# Nanobody substitutions against UPF0235 protein ENT25_14360

The target is UPF0235 protein ENT25_14360 from a Desulfobacterales bacterium.

Target sequence: METEALIRVKVTPRSSKNRIAGKEKGVYRVKVTSAPVEGKANDALIALLAEELGVPKRDIEVVSGKTGRLKRVRIRGMSEVAVTQVLDAKSQEQKARS

Starting nanobody, numbered sequentially along the chain: QVQLVESGGSLVQPGGSLRLSCAASGRPFIIGFGGWFRQAPGKEREFVAAIYARTGGPNYADSAKGRFTLSRDNTKNTVYLQMNSLKPDDTAVYYCAAEAIIPKGNDRVPTFYWGQGTQVTVSS

Computed backbone of the complex, before any changes:
Amino acid sequence: METEALIRVKVTPRSSKNRIAGKEKGVYRVKVTSAPVEGKANDALIALLAEELGVPKRDIEVVSGKTGRLKRVRIRGMSEVAVTQVLDAKSQEQKARS
Amino acid sequence: QVQLVESGGSLVQPGGSLRLSCAASGRPFIIGFGGWFRQAPGKEREFVAAIYARTGGPNYADSAKGRFTLSRDNTKNTVYLQMNSLKPDDTAVYYCAAEAIIPKGNDRVPTFYWGQGTQVTVSS
Repeated sequence: METEALIRVKVTPRSSKNRIAGKEKGVYRVKVTSAPVEGKANDALIALLAEELGVPKRDIEVVSGKTGRLKRVRIRGMSEVAVTQVLDAKSQEQKARS
Repeated sequence: QVQLVESGGSLVQPGGSLRLSCAASGRPFIIGFGGWFRQAPGKEREFVAAIYARTGGPNYADSAKGRFTLSRDNTKNTVYLQMNSLKPDDTAVYYCAAEAIIPKGNDRVPTFYWGQGTQVTVSS
């Protein structure tokens, strides 16, 4: 049995740290250190989400917006509710620290 | 219906240990997310630790790494959180959360359940 989540993210490249910076209007704001060239931002996004969710990179796919900052991301193996609960809590924790 | 019941919350001294349990009841298979969150007075709910059936490995918040250990007993539908080296900052209500599928009836639709919480207080 497989579950999956589909989330929307807006990626800001060339940032000081890889992190989930917040959520606005149902879109996660994500900062990555990589340059915005030839899929490097997508690779950094996938790596960050894999780390934060504890999901293998192979189960995370950018399904739209591959060349833009606004992207739709599929995560296999977790429901959208589970992904949202984890990411919302981690996003709030990051704000509290900064 | 699935019910999650936490136990093991207590008052302990700094440096002490506690083991939290979360038992799932009813007729479900817990097939996805199983984990712990916590909420201290006046703060937002924080992620503590979770395990997914597919990944097999636990994922910990930075505040928990090295001190807390998540484990799972699928034969008892129970998730455990071993908490060592407790600090006053760990004082919170700890909530179990899990995803479960009812094996009969509708399509495979995971439903996310919360426990009622168990109080952990770390104070000298």

All structures and affinity changes described here are computed predictions, and no binding was measured.

## 1. Phe33Tyr, Thr55Ser and Phe112His

The starting design is the first template. Its Phe33 (CDR1) contacts target Ala82 and Val86, Thr55 (CDR2) meets target Val55, and Phe112 (CDR3) rests on target Val81, Ala82 and Gln85. With all three substituted, predicted affinity falls. No reliable pose emerges, though the added polarity may suit these largely nonpolar contacts poorly.

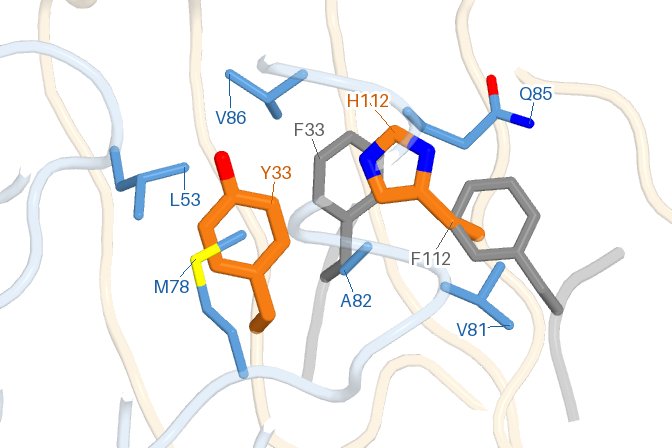
Phe112His and Phe33Tyr near target Val81, Ala82 and Val86, with old side chains gray, new ones orange and target residues blue. In every panel, a dashed line is a polar contact in that particular model; the text counts only contacts that most of the models share.

## 2. Arg54Trp, Pro110Gln and Phe112Asn

Binder Arg54 (CDR2) forms salt bridges with target Glu2 and Asp59, Pro110 (CDR3) grazes target Thr3, and Phe112 lies against the target helix around Ala82. Predicted affinity is much lower for this variant. Its placement is uncertain, and the losses of charge, loop rigidity and an aromatic ring cannot be separated.

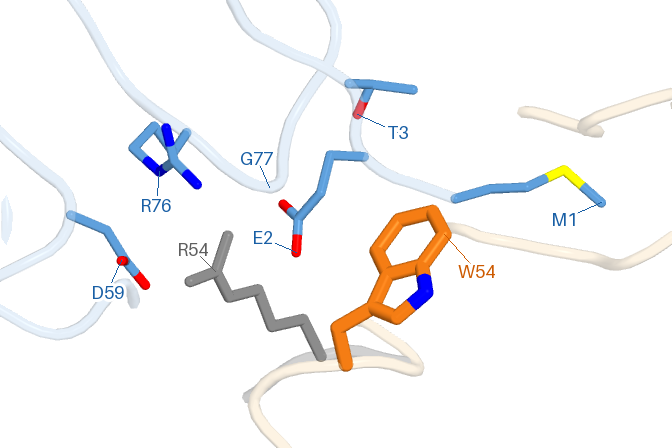
Arg54Trp, overlaid on the template pose, with target Glu2, Asp59 and Arg76.

## 3. Tyr52Ile

Binder Tyr52 (CDR2) hydrogen-bonds to the backbone of target Leu53 and contacts that residue, Gly54 and Met78. Isoleucine is expected to reduce affinity. The pose is unresolved, but a shorter side chain without a hydroxyl presumably cannot reproduce tyrosine's combination of packing and hydrogen bonding.

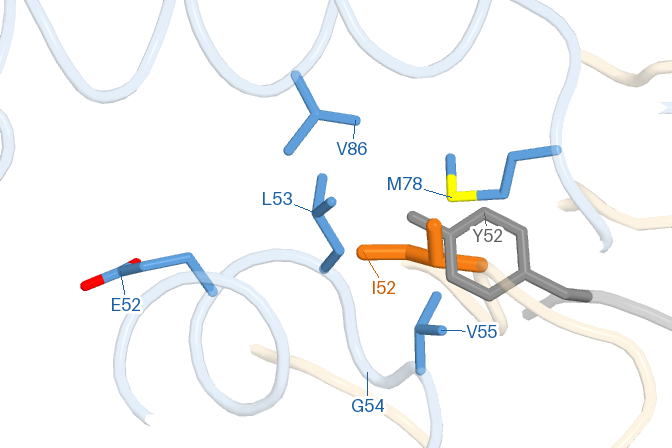
Tyr52Ile with target Leu53, Gly54 and Met78.

## 4. Tyr52Trp, Glu99Ile and Pro110Gly

This variant replaces Tyr52, beside target Leu53, along with two CDR3 residues: Glu99, which hydrogen-bonds to target Ser79, and Pro110, near target Thr3. It underperforms badly in silico and has no dependable pose. Extra bulk, a lost polar group and a looser loop could each contribute.

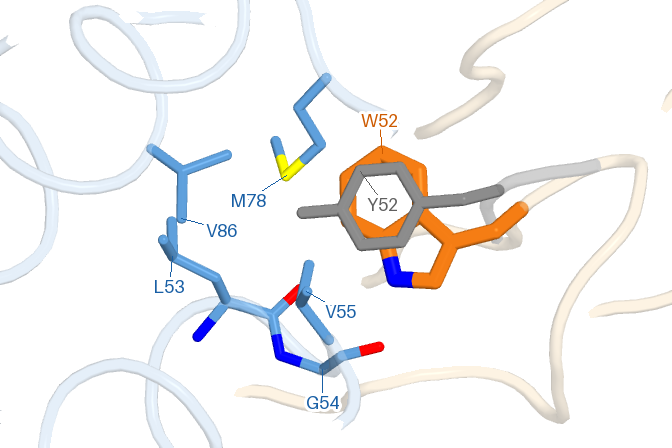
Tyr52Trp, overlaid on the template pose, with target Leu53, Gly54 and Met78.

## 5. Asn59Tyr

Binder Asn59 (CDR2) hydrogen-bonds to the backbone of target Glu52 and touches target Gly54. With tyrosine here, predicted affinity is lower. The nanobody adopts a different pose, with the ring against target Gly54 and Pro56. That packing apparently does not compensate for the amide's hydrogen bond.

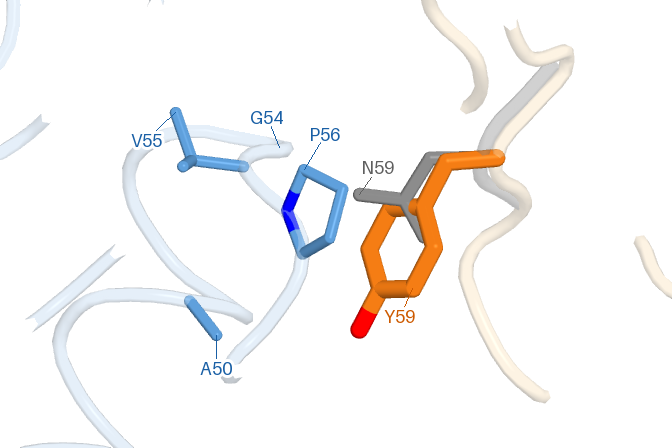
Asn59Tyr with target Gly54, Val55 and Pro56, the template overlaid on the new pose.

## 6. Arg54Trp

Here Arg54, the binder's partner for target Glu2 and Asp59, is substituted alone. Predicted affinity falls, and no pose is well supported. A rigid, bulky indole may fit poorly among the acidic residues that flexible arginine reaches.

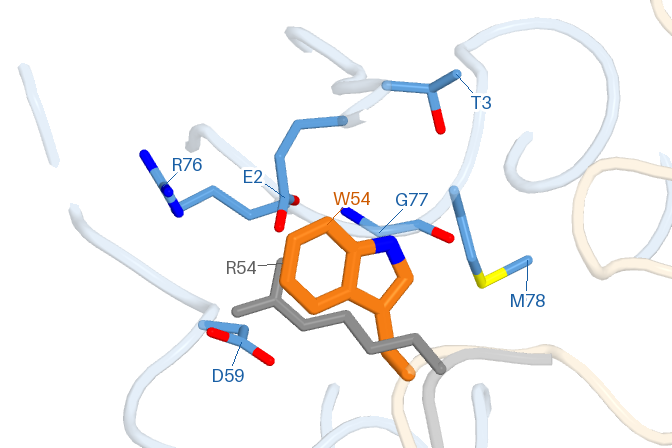
Arg54Trp, overlaid on the template pose, with target Glu2, Asp59 and Gly77.

## 7. Glu99Asp

This substitution shortens the CDR3 side chain that hydrogen-bonds to target Ser79 while keeping its charge. Predicted affinity rises, and the variant becomes the template. Asp99 sits against Ser79 and bonds to both its side chain and its backbone. Binder Ile31, Phe33 and Tyr52 also gain contacts with target Thr3, Met78 and Val55, respectively, so the shorter residue may allow a closer fit.

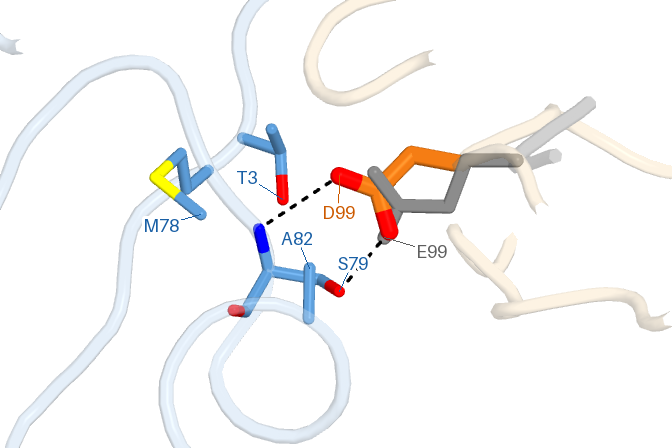
Glu99Asp with target Met78, Ser79 and Ala82.

## 8. Arg54Met

In the new template, Arg54 pairs with target Glu2 and Asp59 and touches Gly77, but also lies near the positively charged target Arg58 and Arg76. Methionine leaves predicted affinity essentially unchanged, and the template is retained. Met54 makes no persistent target contact, so relief from repulsion may offset the lost salt bridges.

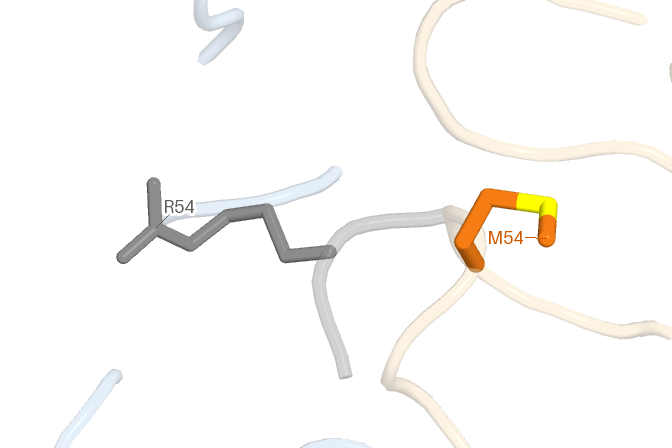
Arg54Met, with the template overlaid on the new pose and no target residue close enough to draw.

## 9. Gly32Thr and Phe33Tyr

In CDR1, Gly32 brushes target Gly77, while Phe33 contacts target Met78, Ala82 and Val86. The paired substitution is expected to enhance affinity and is carried forward.

The pose shifts. Tyr33 keeps the Met78 contact and hydrogen-bonds to the backbone of target Leu53, while Thr32 only skims target Thr3 and Gly77. Framework Gln39 gains a hydrogen bond to target Glu93 and Glu44 a salt bridge to target Lys90, although binder Ile31 and Phe37 lose contacts. The new tyrosine hydroxyl plausibly anchors this arrangement, but neither substitution is tested alone.

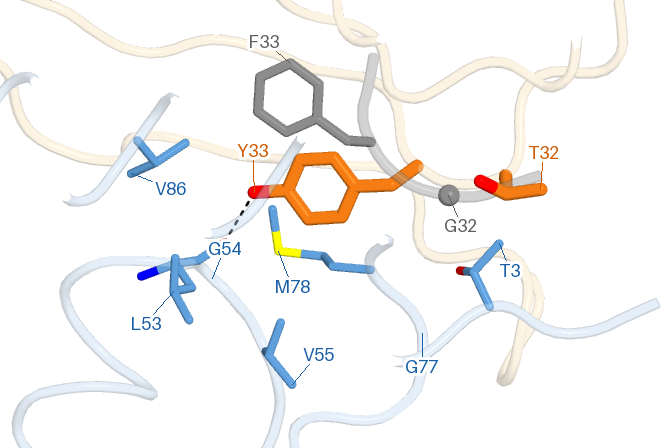
Phe33Tyr and Gly32Thr with target Thr3, Leu53, Gly77 and Met78.

## 10. Thr32Gln, Ala53Arg and Thr111Leu

Binder Thr32 lightly touches target Thr3 and Gly77, Ala53 (CDR2) has no consistent partner, and Thr111 (CDR3) grazes target Val81. The variant outperforms the template in silico and replaces it.

Gln32 hydrogen-bonds to target Thr3, whereas Arg53 makes no lasting contact and Leu111 remains peripheral. Binder Tyr52 gains contact with target Arg76, and framework Trp114 a hydrogen bond to target Gln85. The bonds from binder Gln39 and Asp99 disappear. Glutamine's longer reach may help, but credit belongs to the combination.

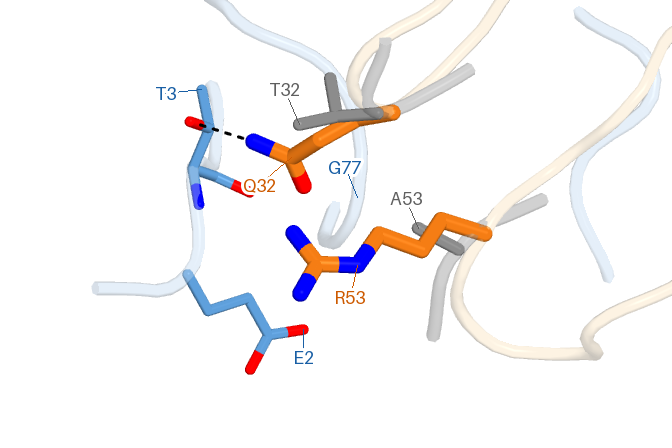
Thr32Gln and Ala53Arg with target Glu2, Thr3 and Gly77.

## 11. Tyr52Ser and Asn59Trp

Binder Tyr52 now lies among target Val55, Pro56, Asp59, Arg76 and Gly77, hydrogen-bonding to Asp59 and the Arg76 backbone. Binder Asn59 bonds to the backbone of target Gly54. Substituting both makes predicted affinity fall sharply. Ser52 only brushes Gly77, Trp59 rests on Pro56 without the hydrogen bond, and binder Trp114 loses its bond to target Gln85. Vacating the tyrosine site is probably costly.

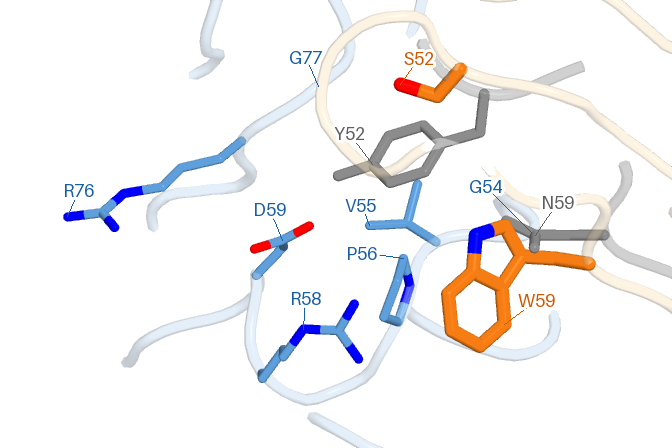
Tyr52Ser and Asn59Trp with target Gly54, Pro56, Asp59 and Arg76.

## 12. Thr55Pro, Pro110Thr and Phe112Tyr

Binder Thr55 contacts target Pro56, Pro110 rests on target Ser79, and Phe112 covers target Val81, Ala82, Gln85 and Val86. These substitutions are expected to reduce affinity greatly. No trustworthy pose results. Adding a proline to CDR2 and removing one from CDR3 could reshape both loops, and the added hydroxyl may not suit the helix face.

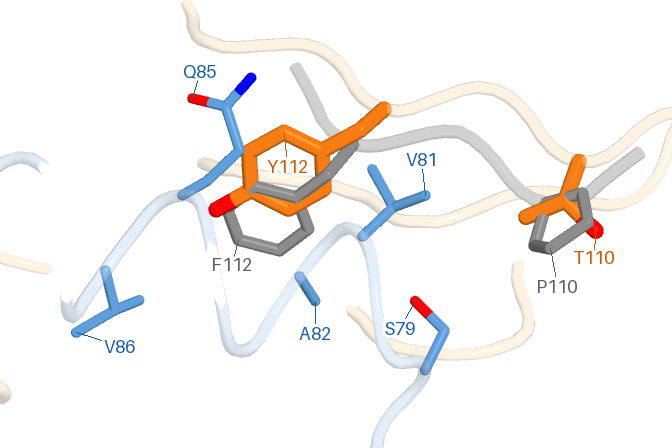
Phe112Tyr and Pro110Thr with target Ser79, Val81, Ala82 and Val86.

## 13. Tyr33Asp and Asn59Ser

Binder Tyr33 and Asn59 hydrogen-bond to the backbone of target Leu53 and Gly54, respectively, and the tyrosine also lies against Leu53 and Met78. Predicted affinity is far lower with the two shorter residues. The pose is uncertain, but both may fall short of the backbone, and aspartate would bring charge to a hydrophobic site.

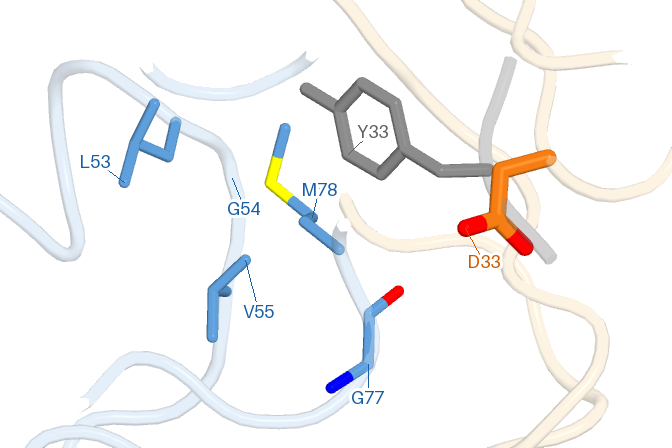
Tyr33Asp, overlaid on the template pose, with target Leu53, Gly54 and Met78.

## 14. Arg54Gly

Binder Arg54 runs along target Arg76 and Gly77 and forms salt bridges with target Glu2 and Asp59. Removing its side chain makes predicted affinity fall steeply. The glycine has no stable contact, and binder Pro110 and Trp114 lose their interactions with target Ser79 and Gln85. Methionine also lacked contacts yet was tolerated, so the lost salt bridges are an incomplete explanation. Glycine may loosen CDR2, or this later template may depend more on arginine.

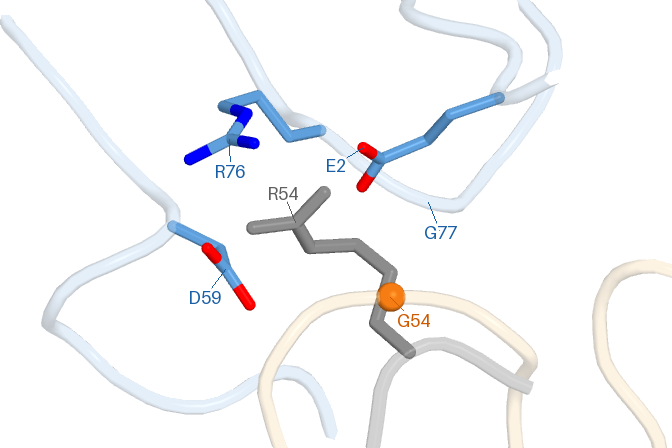
Arg54Gly with target Glu2, Asp59, Arg76 and Gly77.

## 15. Tyr52Trp and Arg54Thr

Both CDR2 residues engage target Asp59, Tyr52 through a hydrogen bond and Arg54 through a salt bridge. The variant underperforms by a wide margin in silico. Trp52 contacts target Gly54, Val55, Pro56 and Gly77 without hydrogen bonding, and Thr54 only grazes target Met1 and Glu2. Binder Asp99 regains its bonds to target Ser79, but these apparently cannot make up for leaving Asp59 without either partner.

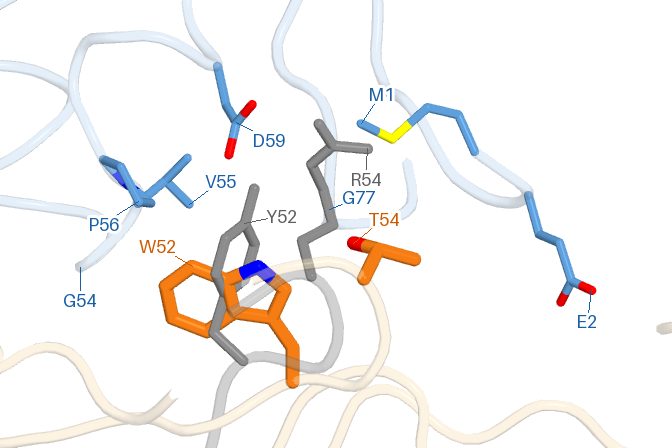
Tyr52Trp and Arg54Thr with target Glu2, Pro56, Asp59 and Gly77.

## 16. Pro110Ser

Binder Pro110 sits against target Ser79. Serine in its place is expected to reduce affinity. Ser110 makes only glancing contact with target Thr3 and Ser79. Although Asp99 again bonds to Ser79, binder Tyr52, Phe112 and Trp114 lose interactions with target Arg76, Val86 and Gln85, respectively. Proline may therefore hold CDR3 in a shape that supports the wider interface.

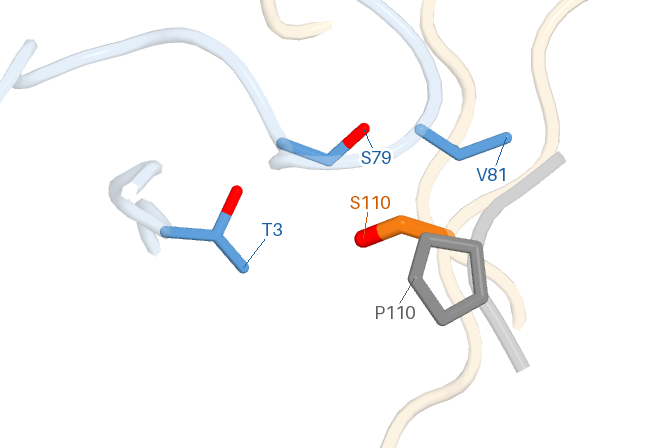
Pro110Ser with target Thr3, Ser79 and Val81.

## 17. Gln32Glu and Arg54Gly

Binder Gln32 hydrogen-bonds to target Thr3, and Arg54 pairs with target Glu2 and Asp59. Predicted affinity is much lower when both are replaced. Glu32 touches Thr3 without the bond, and the glycine has no lasting partner. Because Arg54Gly alone causes a large predicted loss, the contribution of glutamate is unclear.

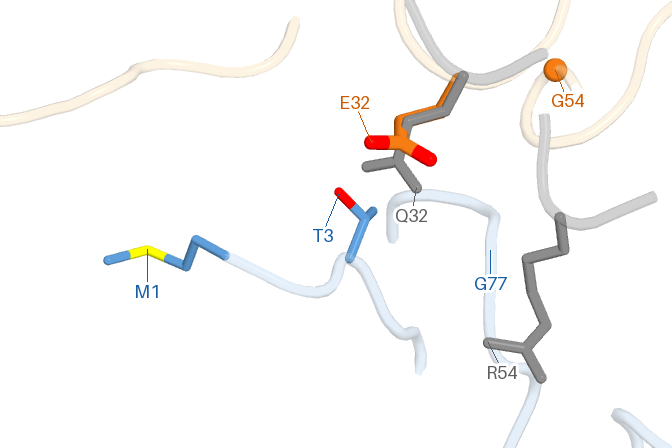
Arg54Gly and Gln32Glu with target Met1, Thr3 and Gly77, the template overlaid on the new pose.

## 18. Gln32Leu, Tyr33Phe and Leu111Ser

Binder Gln32 and Tyr33 hydrogen-bond to target Thr3 and the Leu53 backbone, respectively, while Leu111 skims target Val81. In this variant, predicted affinity falls markedly. Leu32 touches Thr3, Phe33 returns to target Ala82 and Val86, and Ser111 loses contact. Binder Tyr52 also loses its packing with target Asp59 and Arg76, suggesting that the CDR1 hydrogen bonds help position the neighboring loop.

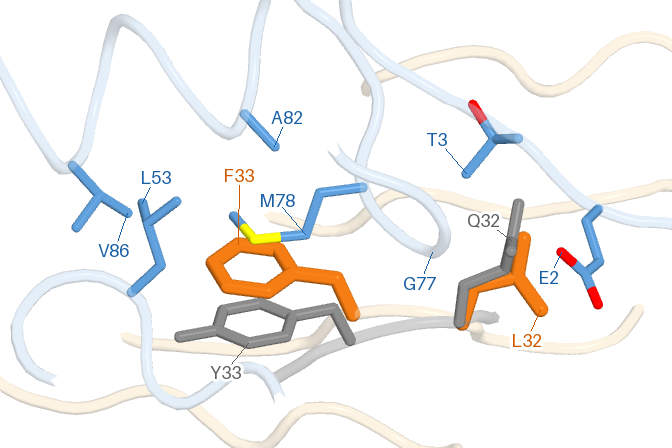
Tyr33Phe and Gln32Leu with target Thr3, Leu53, Ala82 and Val86.

## 19. Gln32Leu, Tyr33Thr and Pro110Arg

This variant replaces the CDR1 residues that bond to target Thr3 and Leu53, together with the proline resting on target Ser79. It strongly underperforms in silico and yields no reliable pose. Lost hydrogen bonds, the missing aromatic ring and a less constrained CDR3 are all plausible causes.

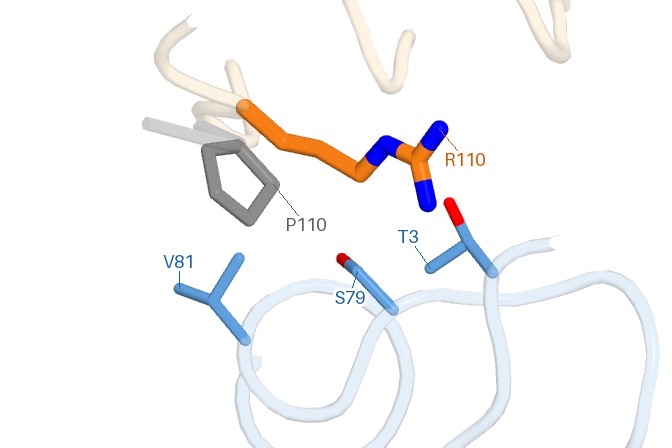
Pro110Arg, overlaid on the template pose, with target Thr3, Ser79 and Val81.

## Final design

Variant 10 is the best design, carrying Gly32Gln, Phe33Tyr, Ala53Arg, Glu99Asp and Thr111Leu relative to the start. Its predicted affinity is far higher, and its interface is modelled with confidence.

Final sequence: QVQLVESGGSLVQPGGSLRLSCAASGRPFIIQYGGWFRQAPGKEREFVAAIYRRTGGPNYADSAKGRFTLSRDNTKNTVYLQMNSLKPDDTAVYYCAADAIIPKGNDRVPLFYWGQGTQVTVSS

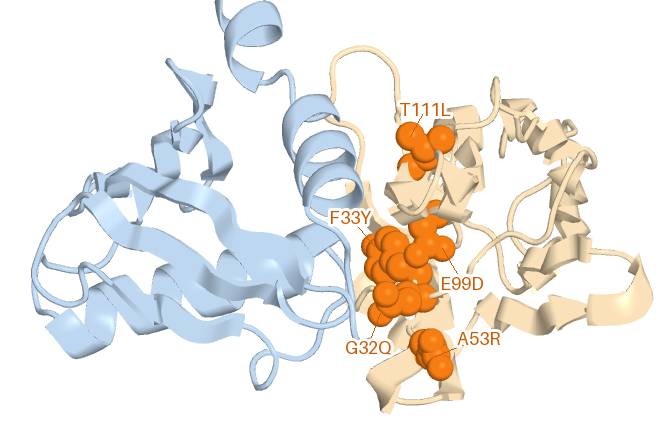
The final complex, with the target pale blue, the binder pale orange and side chains that differ from the start as orange spheres.

## What the predictions favor

The predictions favor side chains that combine packing with hydrogen bonding along the target's loops. Binder Tyr33 covers target Leu53 and Met78 while bonding to the backbone, and Tyr52 engages target Asp59 and the Arg76 backbone. Amides suit binder positions 32 and 59, which reach target Thr3 and the Gly54 backbone. Arginine at binder position 54 complements target Glu2 and Asp59, although methionine is tolerated in an earlier template.

The target helix from Val81 to Ala89 takes mainly hydrophobic partners, including binder Phe112, Phe37 and Trp114. Beyond it, binder Glu44 pairs with target Lys90. In CDR3, proline is favored at position 110, and aspartate over glutamate at 99, although the Asp99 bonds to target Ser79 are absent from the final model.

Single substitutions argue against isoleucine at binder position 52, glycine or tryptophan at 54, tyrosine at 59 and serine at 110. Replacing Gln32, Tyr33, Thr55 or Phe112 also appears unfavorable, but that evidence comes only from combined substitutions.